# Nanobody mutations at a predicted interface with ParM

The starting design is a nanobody set against a largely helical face of the chromosome segregation protein ParM from Alteromonadales. Each outcome below is a prediction drawn from a modeled complex, so neither structures nor binding are measured.

Target sequence: MRISKTQKDVLLVLYHILSKGVLRPIPSADLLAMINSSRDKALAASNFRVSCHTLADNGLIQLTRGSGLQLQWQLTQEGIKMTTPLYAAWINPLKT

Starting binder sequence: EVQLVESGGGLVQAGGSLRLSCVASGIDIGDLVLAWYRQPPGNERDWVATILPGFTNYADSVKGRFTVSRDNAKNTLYLQMNSLEPEDTATYYCWDYYSNIWGQGTLVTVSS

Co-folded model of the target and the binder:
């Protein structure tokens, strides 16, 4: 399965916050802000939304609606499995 | 249906050790994401540790003292707590990311 740079960023950030004990699904606005905190050029909201929905269609993340019907995202079990090697490389780029 | 049952809590003196167990049923804990949380009396639930496939992370307050492990044959998540301090007094909960299910909790009291 081919994953774009934007899709990787979504997966990696979701994996990272999960590793830090975040229990709940993450609202779209918060997730986008976290991704953009480390980018030189901000990811456009439309591209972010398309990437999240594509990841969801592929079964890697799932959408829930929180209070006020805001969109929220979390990794699925398959998403965790796929992201684990990506995250390991991301935090330790000198190891394979 | 998924159930998580914590056990192993109790009264222990400061400096002591205790091992908590979380037995899962209805799921295999194999490559799941599991976590330990604790709720000190009168406070909110705090994250303690997370175990992911190939990776374990700890809160700074317990790093070096607590160790998470899993035993797939017994379908059990463990929390080994060493060098316990009165500040570790809390109800400890295990949590499964996939099912979003919590255990009932097990009380740990550390006396000075």

Numbering runs sequentially along each chain, without an antibody scheme. The binder's CDR2 loop lies along target Tyr15, Leu18 and Ser19, while its framework residues Tyr37 and Trp47 meet target Gly21. In CDR3, Trp95 rests on target Leu23, and Tyr97 reaches target Leu18, Leu75 and Ile80. All mutations are in the binder, and each mutant is compared with the parent, the best design up to that point.

## 1. Positions 50, 53 and 98

The mutations are Thr50→Asn, Pro53→Ile and Tyr98→Arg. In the parent, Thr50 grazes target Leu18, Ser19 and Gly21, Pro53 contacts target Ile80, and Tyr98 lies against target Gln77. Predicted binding is weaker. No reliable pose emerges, although losing proline may loosen CDR2.

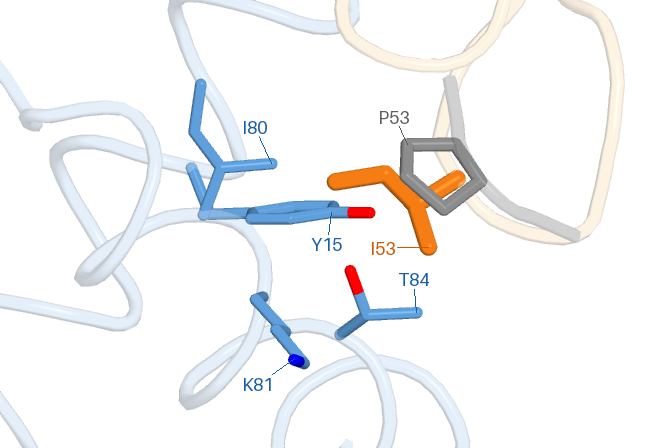
Pro53→Ile overlaid on the parent's pose near target Ile80 and Thr84, with the old side chain gray, the new one orange and target residues blue. The close-ups each come from a single predicted structure, whose polar contacts are dashed; some don't hold up in repeat predictions, and the text doesn't count them.

## 2. Positions 52, 53, 97 and 98

This mutant combines Leu52→Val, Pro53→Leu, Tyr97→Phe and Tyr98→His. Leu52 sits against target Tyr15, Leu18 and Ser19, and Tyr97 hydrogen-bonds to the backbone of target Leu75. The combination weakens predicted binding and leaves the pose uncertain. Phenylalanine lacks tyrosine's hydroxyl, one possible cause among several.

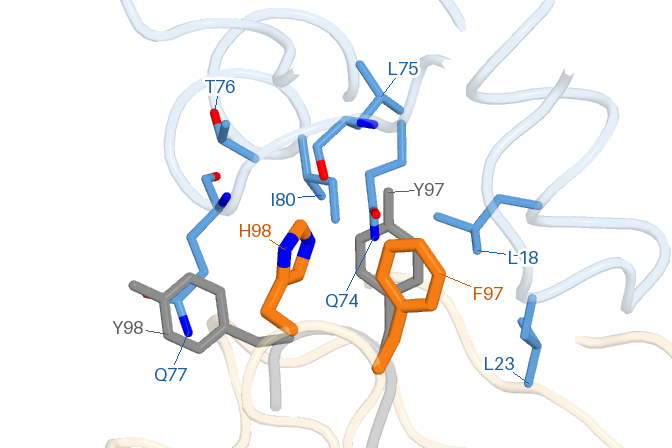
Tyr97→Phe and Tyr98→His near target Leu75, Gln77 and Ile80.

## 3. Positions 50, 95 and 97

Thr50→Val and Tyr97→Phe accompany Trp95→Ser, which replaces a ring resting on target Leu23. Binding is predicted to be weaker, with no dependable placement. Serine probably cannot cover that leucine as tryptophan does.

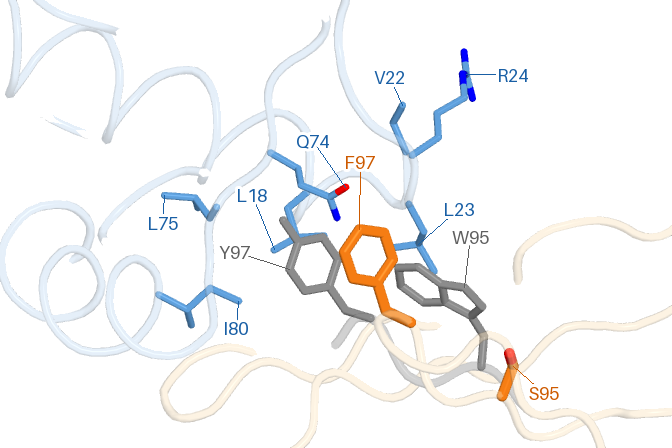
Tyr97→Phe and Trp95→Ser near target Leu18, Leu23 and Leu75.

## 4. Positions 50 and 55

Thr50→Lys and Phe55→Lys both alter CDR2, where Phe55 contacts target Ser19, Tyr87 and Ile91. The result is weaker predicted binding and an unresolved pose. Burying two positive charges against a mostly uncharged surface is likely to be costly.

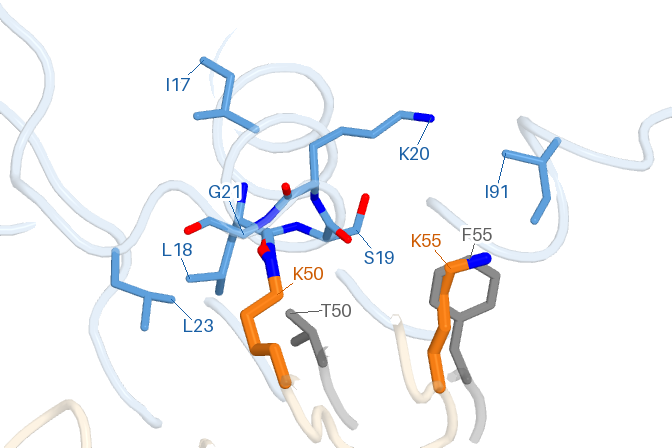
Thr50→Lys and Phe55→Lys near target Leu18, Ser19 and Ile91.

## 5. Positions 50 and 98

Thr50→Val is paired with Tyr98→Thr, changing a marginal CDR2 contact and the ring beside target Gln77. Predicted binding is much stronger, and this mutant becomes the parent.

Val50 now meets target Leu23, and Thr98 meets target Thr76 and Gln77. Tyr97 extends to target Leu23 and Gln74, and Pro53 to target Thr84, while Tyr37 and Trp47 give up contacts with target Gly21 and Lys20, respectively. Exchanging a hydroxyl for a methyl at position 50 plausibly suits the nonpolar leucine. Mutant 3 also has Val50, however, so valine alone guarantees no gain.

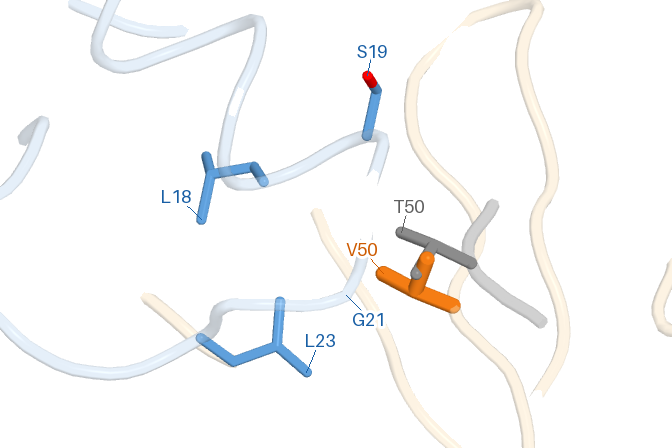
Thr50→Val near target Leu18, Gly21 and Leu23.

## 6. Positions 28, 31, 54 and 98

The mutations are Asp28→Ser, Asp31→Asn, Gly54→Asp and Thr98→Val. Asp28 and Gly54 have no stable contacts, Asp31 brushes target Ile80, and Thr98 touches target Thr76 and Gln77. Predicted binding becomes stronger, and all four are carried forward.

The Asn31 backbone hydrogen-bonds to target Gln77, which Val98 also contacts. Asp54 reaches target Thr84, Tyr97 bonds to the target Leu75 backbone, and Ser28 remains free. These added contacts may explain the gain, but no mutation is isolated.

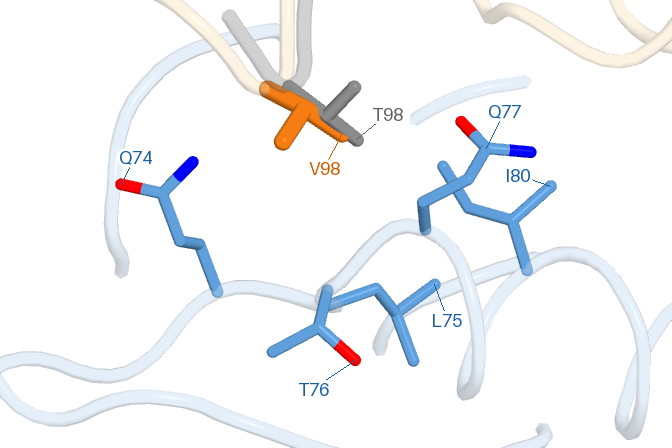
Thr98→Val beside target Thr76 and Gln77.

## 7. Positions 31 and 33

Asn31→Tyr changes a residue bonded to target Gln77, and Val33→Gly removes a side chain lying on target Leu18 and Ile80. Much weaker binding is predicted. Tyr31 and Gly33 only skim target Gln77 and Ile80, respectively. The lost hydrogen bond and nonpolar packing apparently outweigh new contacts from Leu32 and Val98.

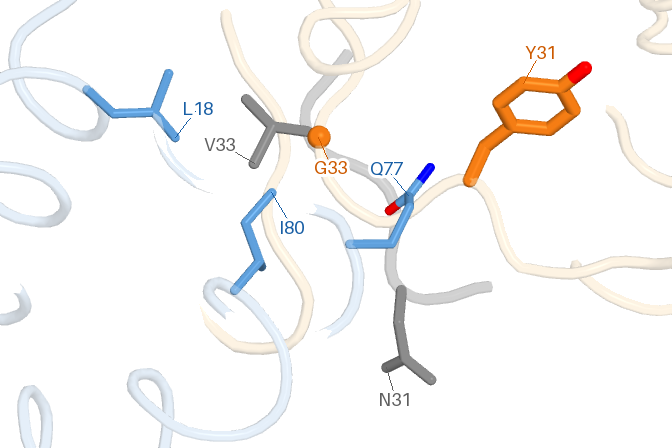
Val33→Gly and Asn31→Tyr near target Leu18, Gln77 and Ile80.

## 8. Positions 55 and 97

Phe55→Leu and Tyr97→Phe alter two aromatic contacts. Phe55 now touches target Tyr15, Tyr87 and Ile91, while Tyr97 hydrogen-bonds to target Gln74 and Leu75. Predicted binding is far weaker, and the binder shifts. Leu55 lands on target Val22, and Phe97 moves to a different patch that includes target His16 and Trp90. The tyrosine hydroxyl may help fix the orientation, though the Phe55 ring is lost too.

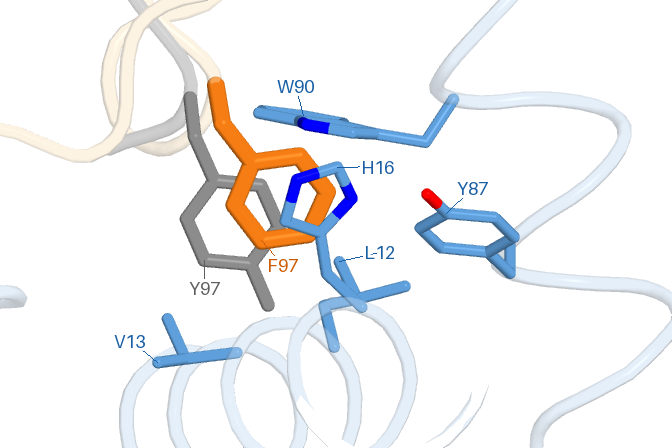
Tyr97→Phe near target His16, Tyr87 and Trp90, with the parent overlaid on the new pose.

## 9. Positions 28, 50, 55 and 98

This mutant carries Ser28→Thr, Val50→Thr, Phe55→Asp and Val98→Lys. Ser28 is free, Val50 contacts target Leu23, Phe55 target Tyr15, Tyr87 and Ile91, and Val98 target Gln77. Predicted binding weakens sharply. Lys98 still reaches target Gln77, but Thr50 leaves target Leu23, Asp55 makes no lasting contact, and Tyr97 loses packing. Polar replacements at 50 and 55 probably sacrifice useful nonpolar contact.

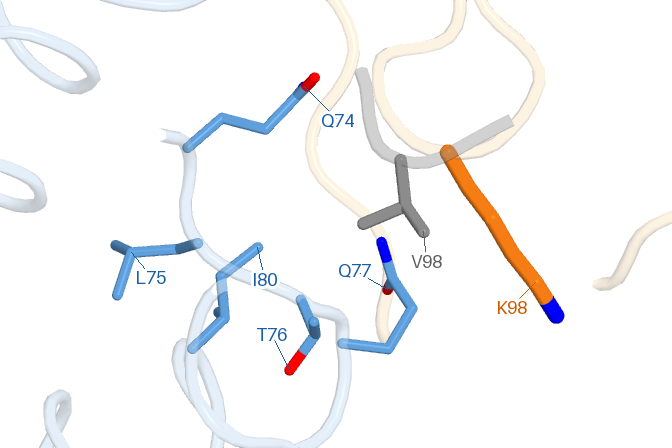
Val98→Lys near target Thr76 and Gln77.

## 10. Positions 52 and 98

Leu52→Ile changes the residue against target Tyr15, Leu18 and Ser19, and Val98→Leu lengthens the one against target Gln77. Predicted binding is much weaker, and no convincing pose remains. Both mutations preserve nonpolar character, which suggests that shape matters at one or both sites.

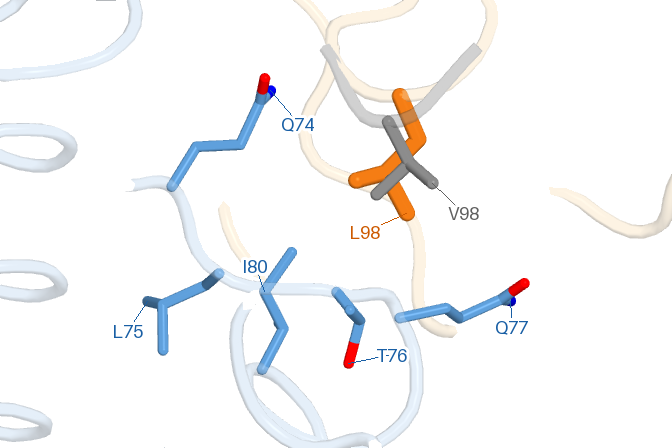
Val98→Leu near target Gln74 and Gln77.

## 11. Positions 52, 54, 57 and 97

The mutations are Leu52→Lys, Asp54→Leu, Asn57→Asp and Tyr97→Arg. Leu52 and Tyr97 both contact target Leu18, Asp54 touches target Thr84, and Asn57 bonds to the target Ser19 backbone. The mutant is predicted to bind far more weakly and has no settled pose. Charges near the target's leucines are probably unfavorable, and aspartate lacks asparagine's hydrogen-bond-donating amide.

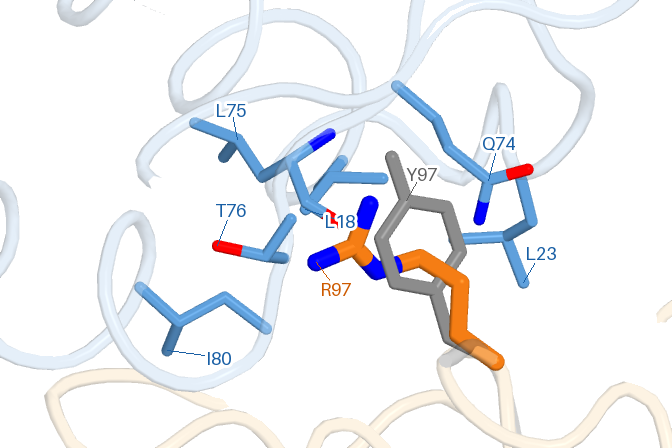
Tyr97→Arg overlaid on the parent's pose near target Leu18, Leu23 and Leu75.

## 12. Positions 33 and 50

Val33→Thr and Val50→Leu replace the valines on target Leu18 and Ile80 and on target Leu23, respectively. A large weakening of predicted binding follows, without a trustworthy pose. Threonine may be too polar for the first site, or leucine too bulky for the second.

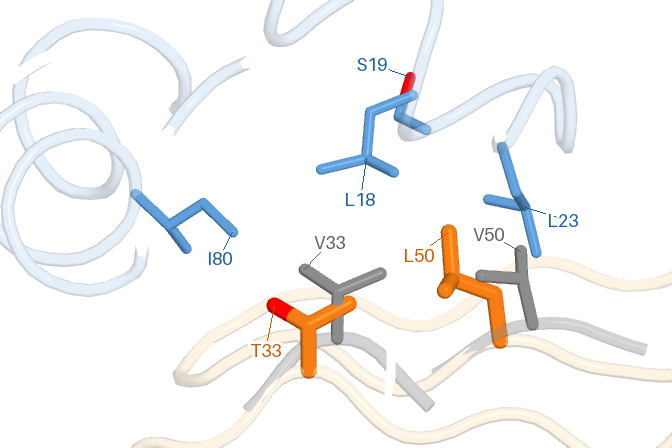
Val50→Leu and Val33→Thr near target Leu18, Leu23 and Ile80.

## 13. Positions 32 and 52

Leu32→Asn alters a faint contact with target Gln77, and Leu52→Gly removes the side chain against target Tyr15, Leu18 and Ser19. Binding is predicted to be stronger, making this the new parent.

Asn32 stays peripheral and Gly52 has no stable contact. Phe55 trades target Tyr87 and Ile91 for target Leu18 and Ser19, while Val33 leaves target Leu18. Glycine may make room for the ring to take over leucine's site, which valine, isoleucine and lysine would not do.

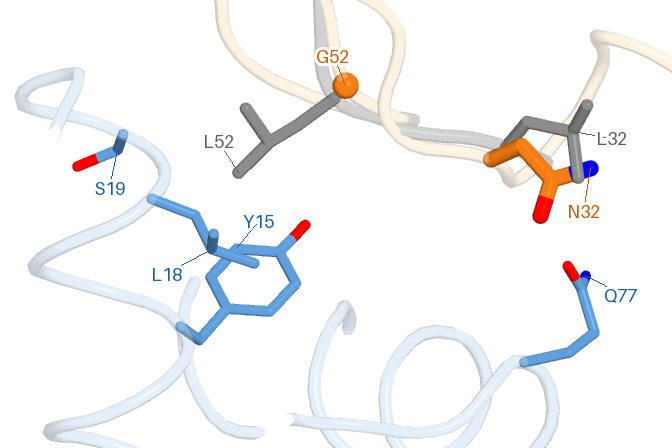
Leu52→Gly and Leu32→Asn near target Tyr15, Leu18, Ser19 and Gln77.

## 14. Positions 32 and 55

Asn32→His enlarges a residue at the edge of target Gln77, and Phe55→Tyr adds a hydroxyl to the ring on target Tyr15, Leu18 and Ser19. Predicted binding turns out much weaker. His32 contacts target Gln77 and Tyr55 keeps the same neighbors, but the Tyr97 backbone loses its bond to target Gln74. These modest changes do not fully explain the loss.

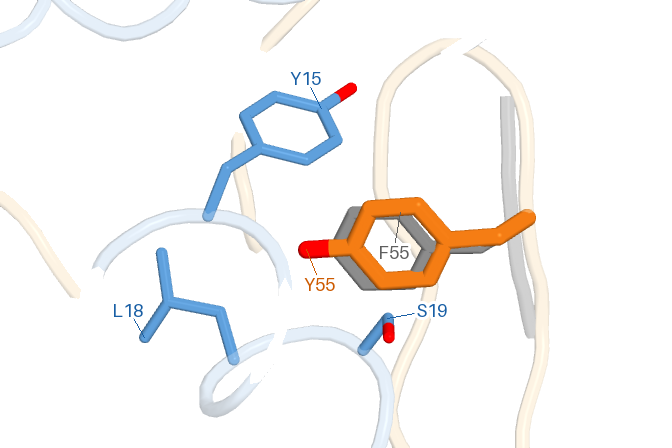
Phe55→Tyr against target Tyr15, Leu18 and Ser19.

## 15. Positions 55 and 57

Phe55→Tyr is combined with Asn57→Phe, which replaces the hydrogen-bond partner of target Ser19. The pair greatly weakens predicted binding. Tyr55 slips off target Leu18, Phe57 meets target Gly21, and Val33, Tyr37 and Trp47 lose contacts. CDR1 gains bonds to target Gln77, but these seem not to offset the lost packing and the Asn57 bond.

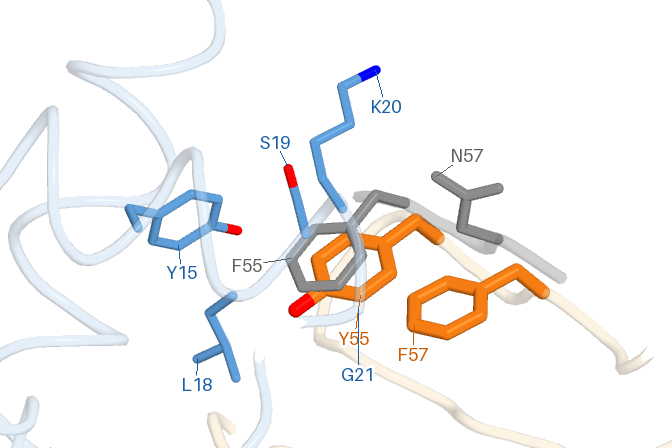
Phe55→Tyr and Asn57→Phe near target Tyr15, Ser19 and Gly21.

## 16. Positions 54, 55 and 97

The mutations are Asp54→Val, Phe55→Gln and Tyr97→Arg. Asp54 touches target Thr84, and both rings contact target Leu18. Far weaker binding is predicted, with no clear placement. Flexible polar side chains are likely poor substitutes for rings over this nonpolar patch.

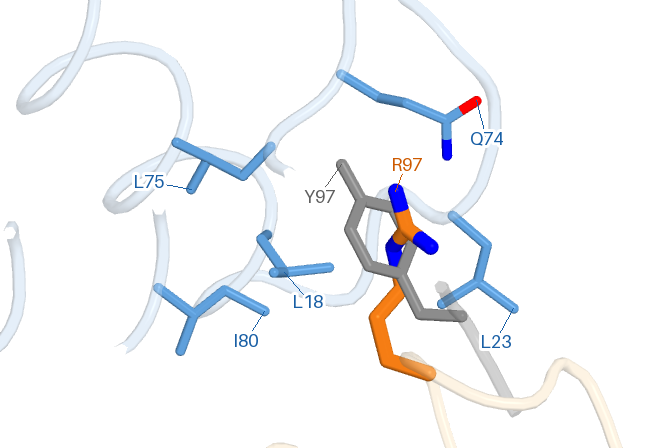
Tyr97→Arg near target Leu18, Leu23 and Ile80.

## 17. Positions 30, 31 and 100

This mutant has Gly30→Glu, Asn31→Trp and Asn100→Gln. Gly30 and Asn100 lack stable contacts, and Asn31 now only brushes target Gln77 and Ile80. Predicted binding is stronger, and the mutant replaces the parent.

Trp31 lies on target Lys81 and Thr84, and Gln100 reaches target Pro25 and Gln74. The Ser28 and Glu30 backbones bond to target Gln77, which Ile27 also contacts, and Val33 moves from target Ile80 to Leu18. The larger side chains probably widen the interface, though their separate contributions are unknown.

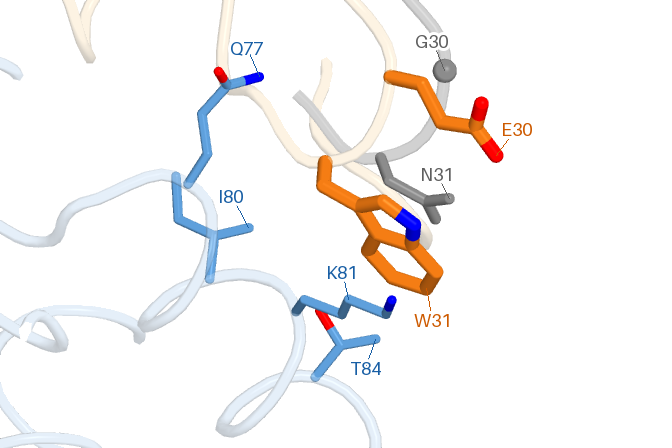
Asn31→Trp and Gly30→Glu near target Gln77, Lys81 and Thr84.

## 18. Positions 27, 31, 33 and 100

The mutations are Ile27→Leu, Trp31→His, Val33→Leu and Gln100→Leu. Ile27 contacts target Gln77, Trp31 target Lys81 and Thr84, Val33 target Leu18, and Gln100 target Pro25 and Gln74. Predicted binding is much weaker and the pose is indeterminate. Histidine may cover too little of the helix, or leucine may crowd position 33.

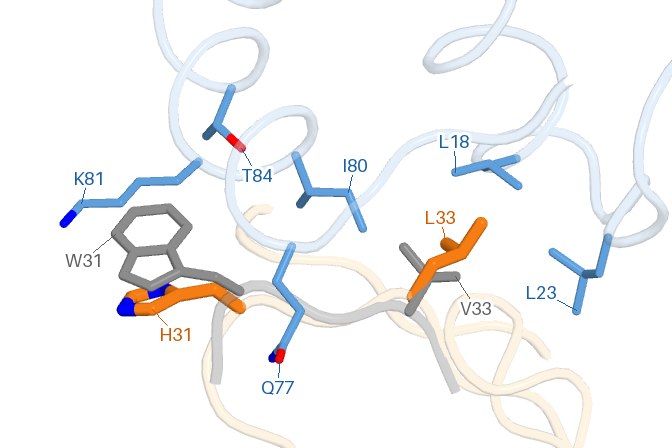
Val33→Leu and Trp31→His overlaid on the parent's pose near target Leu18, Lys81 and Thr84.

## The best design and what the target favors

Mutant 17 is the best design overall, with a confidently modeled interface and much stronger predicted binding than the start. It accumulates the mutations of mutants 5, 6, 13 and 17.

Final binder sequence: EVQLVESGGGLVQAGGSLRLSCVASGISIEWNVLAWYRQPPGNERDWVAVIGPDFTNYADSVKGRFTVSRDNAKNTLYLQMNSLEPEDTATYYCWDYVSQIWGQGTLVTVSS

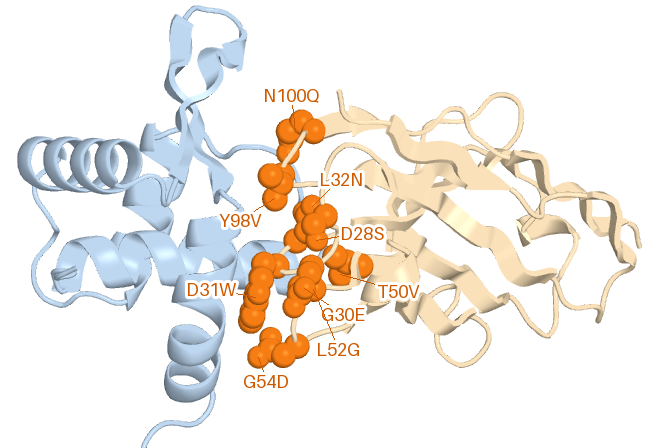
The final complex, with the target pale blue, the binder pale orange and side chains that differ from the start as orange spheres.

The predictions favor nonpolar cover for target Leu18 and Leu23, supplied by compact valines at binder positions 33 and 50 and by the rings of Tyr37, Phe55, Trp95 and Tyr97. Tyr97 makes the widest set of contacts and hydrogen-bonds to target Gln74 and Leu75. In CDR2, the favored arrangement has Gly52 leaving space, Pro53 on target Ile80 and Thr84, and polar Asp54 and Asn57 bonding to target Tyr15 and the Ser19 backbone. At the rim, it has CDR1 backbone bonds and a small Val98 at target Gln77, a broad Trp31 on target Lys81 and Thr84, and Gln100 reaching target Pro25.

The predictions argue against charges at binder positions 50, 52, 55 and 97, larger side chains at 33, 50 and 98, and any tested replacement of Phe55 or Tyr97. Every mutant contains several mutations, so these preferences are inferences from combinations.